Designing a nanobody against 6-carboxy-5,6,7,8-tetrahydropterin synthase

A loop tyrosine is the landmark of this site on 6-carboxy-5,6,7,8-tetrahydropterin synthase from Actinomycetes. Beside it lies a helix, and beyond that a loop containing two prolines. All structures and binding outcomes here are computational predictions, not measurements.

Target sequence: MYQAHLTHTFHAAHRLPHLGGKCANLHGHTWTTTVTITTPQLTEDGTIIEFGAFKTRMRTWIDNNLDHAALLGTDDPLTPSLREQGCRVAEFGRAPYGPHPWPTVEAVAELIAYHAQTWLAQAENHADEHGTWYSDTPTRCRITQVTVQETPTNTATWTES

Starting nanobody: QVQLQESGGGLVQPGGSLRLSCAASGRLSNFHPMGWFRQAPGKGREFVASINLYEGRTDYTDSVKGRFTISRDNAKNTMYLQMNNLKPEDTATYYCARSYVYDGPRPEKYYNHWGQGTQVTVSS

Numbering runs sequentially along each chain, with no antibody scheme. The landmark is target Y134. The binder's CDR3 gathers around it and reaches the helix, while CDR1 and CDR2 meet the target loop from A95 to P99.

1. Let's talk about N to S at position 30 with F to L at position 31, both in CDR1. N30 grazes target A95, while F31 covers target A95 through P99 and Y114, with a backbone hydrogen bond to Y114. Predicted binding hardly changes, so the starting design stays. S30 still grazes A95, and L31 keeps every contact except P99, which may explain why the pair is tolerated.

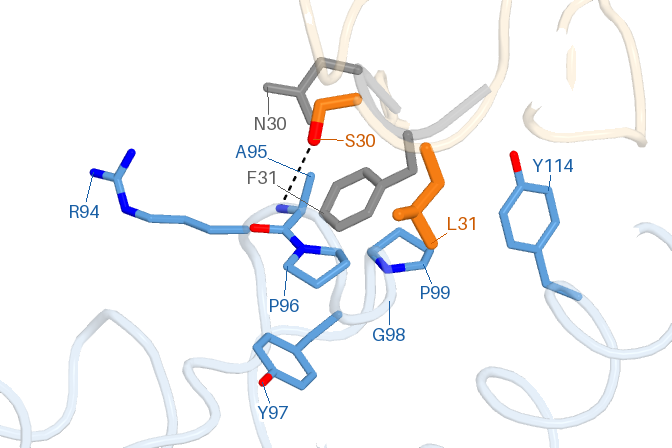
The replacements at positions 30 and 31, old side chains gray and new ones orange, with target R94 through P99 and Y114 in blue. In every panel, a dashed line is a polar contact in that particular model; the text counts only contacts that most of the models share.

2. This mutant has P to E at position 107, where the CDR3 proline rests against target Y134. In this model, it appears to leave the binder far worse at binding. The nanobody docks differently, and E107 finds no stable partner. A flexible, charged side chain probably cannot replace a ring that both stiffens the loop and covers an aromatic surface.

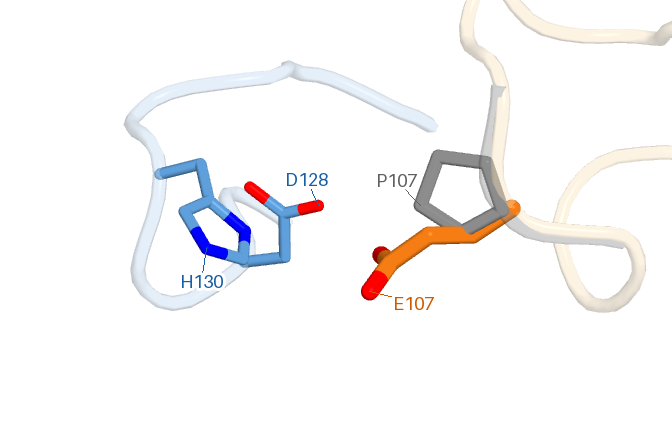
P to E at position 107, with the old binder laid onto the new pose, near target D128 and H130.

3. Y to L at position 100 removes a CDR3 ring that lies against target Q117. Set against the best design so far, this mutant is predicted to be a much weaker binder. It cannot be placed reliably on the target, so we can only guess that leucine is too small to support that contact or the loop's shape.

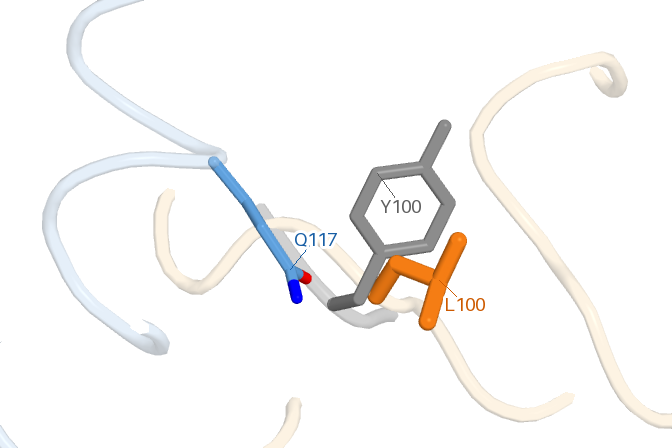
Y to L at position 100, with target Q117.

4. Consider F to H at position 31 with D to T at position 103. F31 covers the target's A95 loop, while D103 hydrogen-bonds to target Q122 and Y134. The pair badly hurts predicted binding. In an altered pose, H31 meets target P99 and H100 and hydrogen-bonds to E110, while T103 lies against Q117 and T118. Disturbing either original anchor could be responsible.

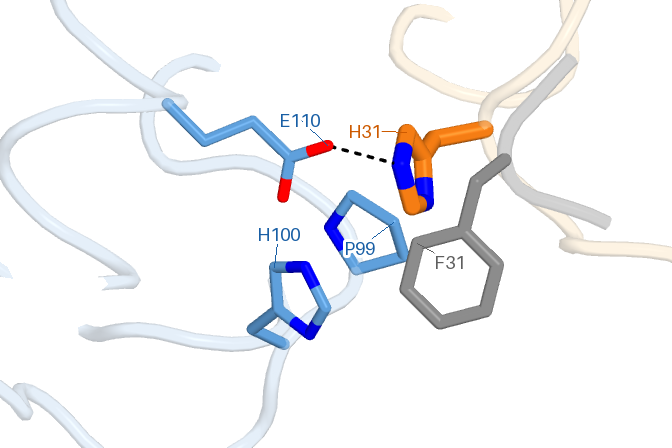
F to H at position 31, with the old binder laid onto the new pose, near target P99, H100 and E110.

5. Y to F at position 102 removes a hydroxyl from CDR3. The tyrosine touches target T118 and makes a backbone hydrogen bond to it. In the model, the binder comes out better, and this mutant becomes the best design so far. F102 keeps both interactions and adds target Y114 and H115, although binder F31 loses its hydrogen bond to Y114. Without a hydroxyl needing water or a partner, the ring probably settles more easily against the helix.

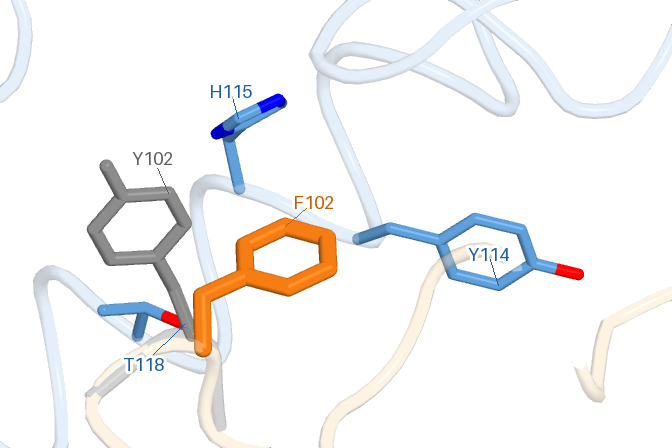
Y to F at position 102, with target Y114, H115 and T118.

6. F to Y at position 102 comes with P to K at position 107. F102 contacts target Y114, H115 and T118, and P107 contacts Y134. Against the best design so far, this mutant is expected to bind far more weakly, and no dependable pose emerges. Both replacements may contribute, since one undoes a gain and the other again trades proline for a charge.

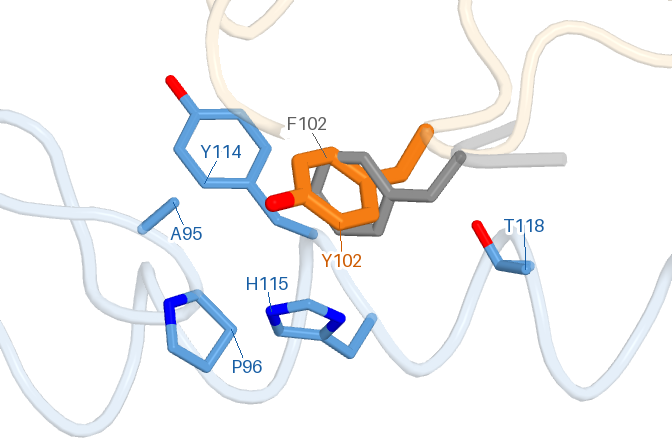
F to Y at position 102, with target A95, P96, Y114, H115 and T118.

7. Let's take F to L at position 31 with Y to D at position 54. F31 now touches target A95, G98 and P99, while Y54 in CDR2 lies on A95 and P96. Predicted binding suffers greatly, and the binder's placement becomes uncertain. Taking two rings off a largely nonpolar loop and adding a charge is plausibly costly, though the effects cannot be separated.

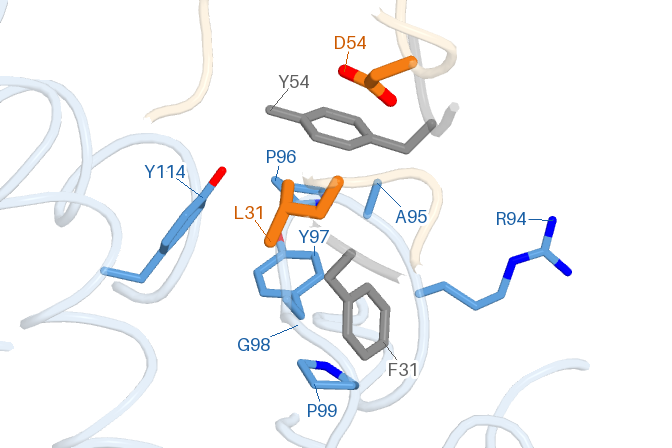
The replacements at positions 31 and 54, with target R94 through P99 and Y114.

8. Here H to F at position 32 joins L to V at position 53. H32 in CDR1 leans on target Y114, while L53 in CDR2 has no lasting contact. The modelled binder improves, and both replacements are carried forward. F32 still meets Y114, and V53 just brushes target A95. A more hydrophobic ring may suit Y114, but neither replacement is tested alone.

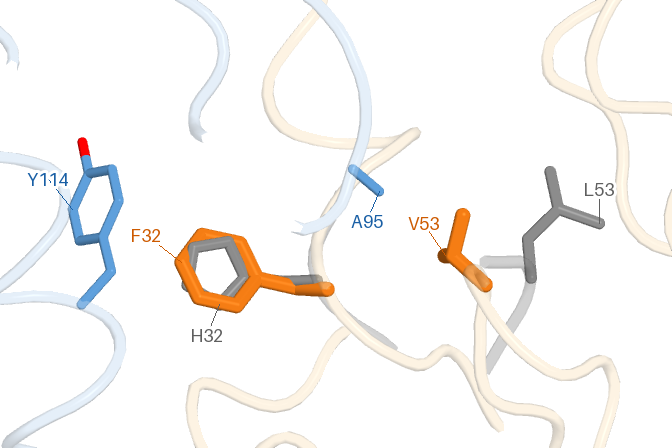
The replacements at positions 32 and 53, with target A95 and Y114.

9. Y to M at position 54 accompanies V to H at position 101. Y54 covers target A95 and P96, and V101 in CDR3 sits among T118, A121 and Y134. Compared with the best design so far, this is a far weaker predicted binder. M54 keeps only P96, while H101 turns to target Q117 and hydrogen-bonds to its backbone. Binder L28 also loses target Y114, and binder K109 its bond to the S135 backbone. Histidine may fit valine's niche poorly, though methionine could share the blame.

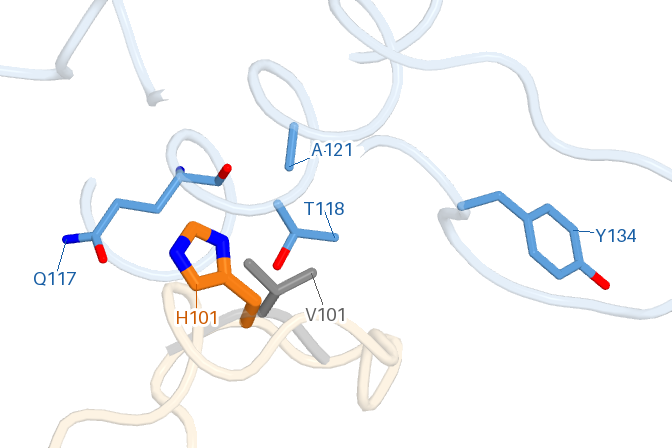
V to H at position 101, with target Q117, T118, A121 and Y134.

10. Now consider F to V at position 31, where the ring spans target A95, G98 and P99. It hurts predicted binding and is not kept. V31 reaches only P99, suggesting that a short, branched side chain cannot stretch across this loop.

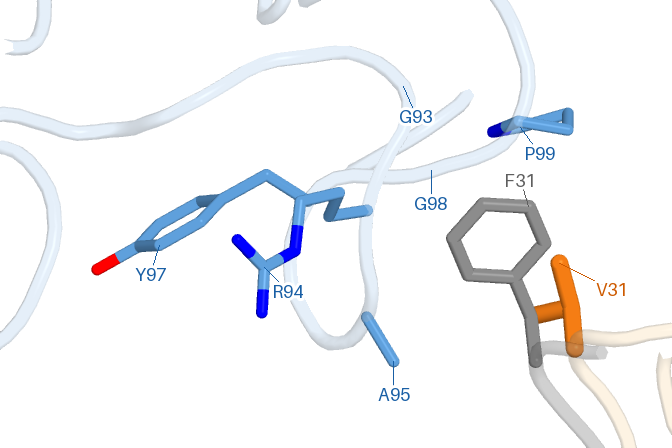
F to V at position 31, with target residues including A95, G98 and P99.

11. P to F at position 105 changes another CDR3 proline resting on target Y134. In this model, it leaves the binder worse off. F105 touches target A121, Q122, N125 and Y134, binder R106 gains Y134, and binder Y110 hydrogen-bonds to target E124. However, Y134 loses its packing with binder V101 and its hydrogen bond with D103, and binder L28 leaves Y114. The bulky ring seems to buy new contacts at the expense of more useful ones.

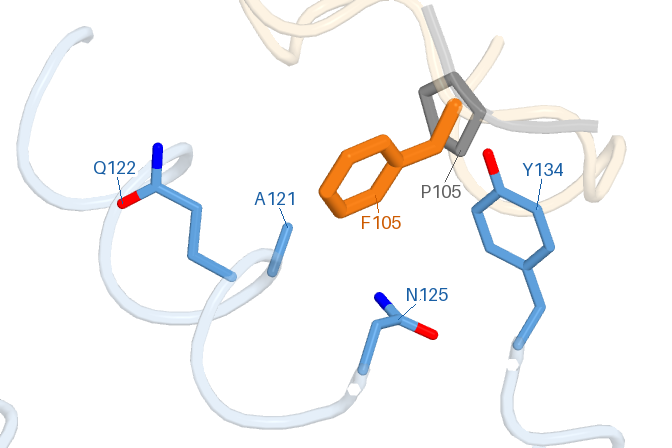
P to F at position 105, with target A121, Q122, N125 and Y134.

12. L to Y at position 28 is paired with F to I at position 102. L28 in CDR1 bridges target P99 and Y114, and F102 lies along Y114, H115 and T118. This mutant is computed to bind more weakly than the best design so far. Y28 keeps P99 and hydrogen-bonds to target H100, while I102 retains the backbone bond to T118 but packs only against H115. Both positions lose Y114, a plausible reason for the decline.

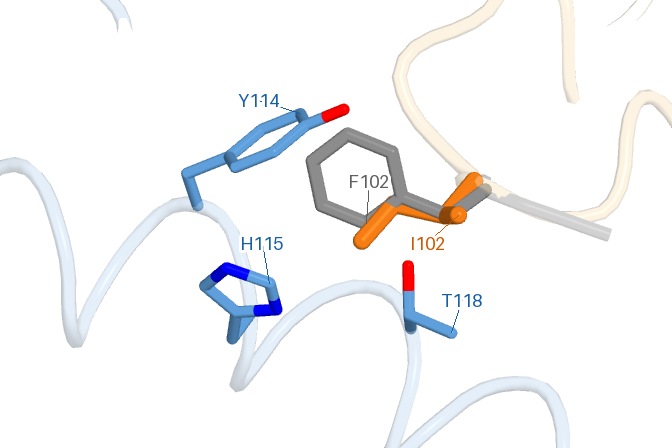
F to I at position 102, with target Y114, H115 and T118.

13. Let's look at F to L at position 31 alone, replacing the ring on target A95, G98 and P99. Predicted binding falls. L31 touches A95, P96 and G98 but misses P99. Leucine also misses P99 in mutant 1, without an evident penalty, so its cost apparently depends on the surrounding sequence, which differs at positions 30, 32, 53 and 102.

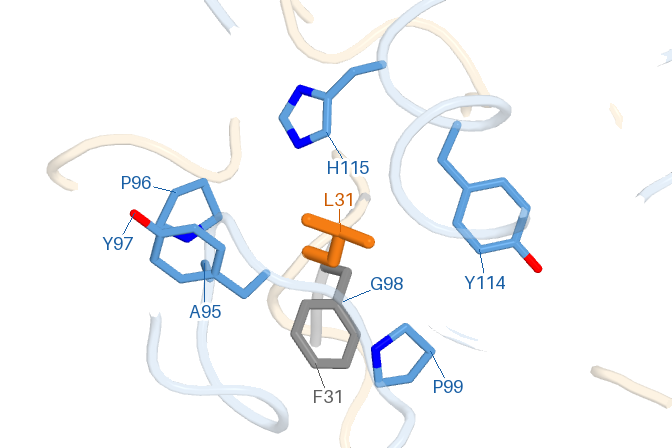
F to L at position 31, with target A95 through P99, Y114 and H115.

14. V to S at position 53 alters a side chain that only skims target A95. The modelled binder appears no better or worse, so valine stays. S53 makes the same marginal contact, suggesting that this position contributes little directly.

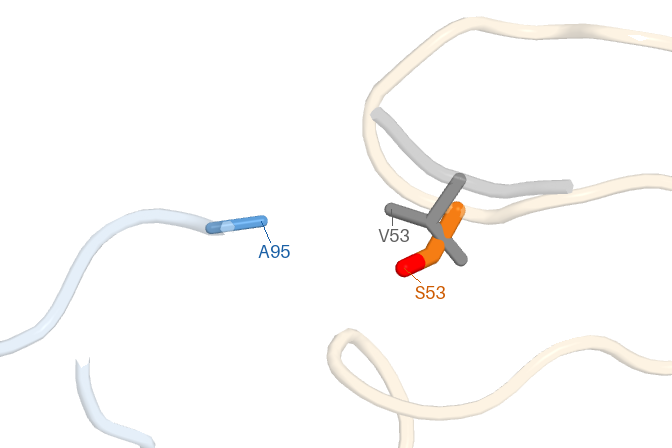
V to S at position 53, with target A95.

15. F to H at position 102 changes the ring lying on target Y114, H115 and T118. Set against the best design so far, this mutant is a far weaker binder in the prediction. H102 keeps those contacts and adds a hydrogen bond to H115, while binder L28 loses Y114. The contacts hardly explain so large a drop. Burying a polar ring may cost more than one hydrogen bond repays.

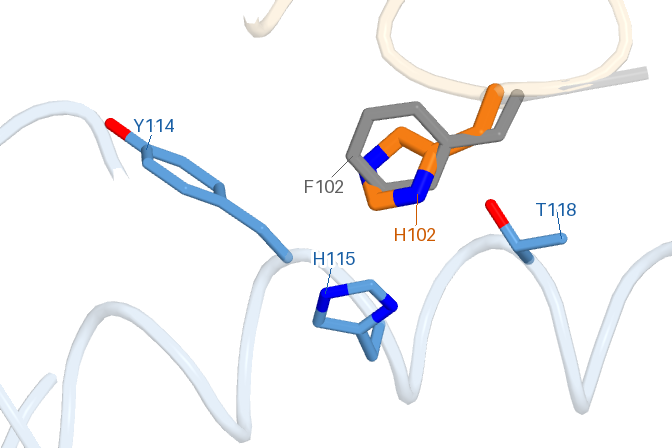
F to H at position 102, with target Y114, H115 and T118.

The best design overall is mutant 8, carrying H to F at position 32, L to V at position 53 and Y to F at position 102. It is predicted to bind far better than the starting nanobody, and its interface is modelled with confidence.

Final sequence: QVQLQESGGGLVQPGGSLRLSCAASGRLSNFFPMGWFRQAPGKGREFVASINVYEGRTDYTDSVKGRFTISRDNAKNTMYLQMNNLKPEDTATYYCARSYVFDGPRPEKYYNHWGQGTQVTVSS

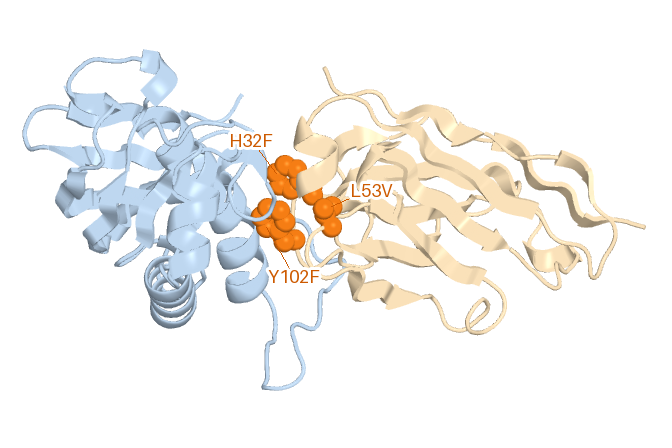
The whole final complex, target pale blue and binder pale orange, with side chains that differ from the start as orange spheres.

The predictions favor nonpolar rings against the target helix around Y114: phenylalanine at binder position 102 and, less certainly, at 32, with L28 alongside. Over the target's A95 loop they favor the broad rings of F31 and Y54, although Y54 is only ever replaced in pairs. Position 53 accepts valine or serine.

In CDR3, they favor an aromatic Y100 against target Q117 and a small, hydrophobic V101. Target Y134 is best surrounded by compact P105 and P107, with Y110 nearby and D103 supplying a hydrogen bond, while K109 holds the adjacent target backbone. They disfavor charge at 107, a bulky ring at 105, polar rings at 102, and smaller aliphatic side chains at 100 or, in the final design, at 31. Extra contacts alone are no reason to expect tighter binding.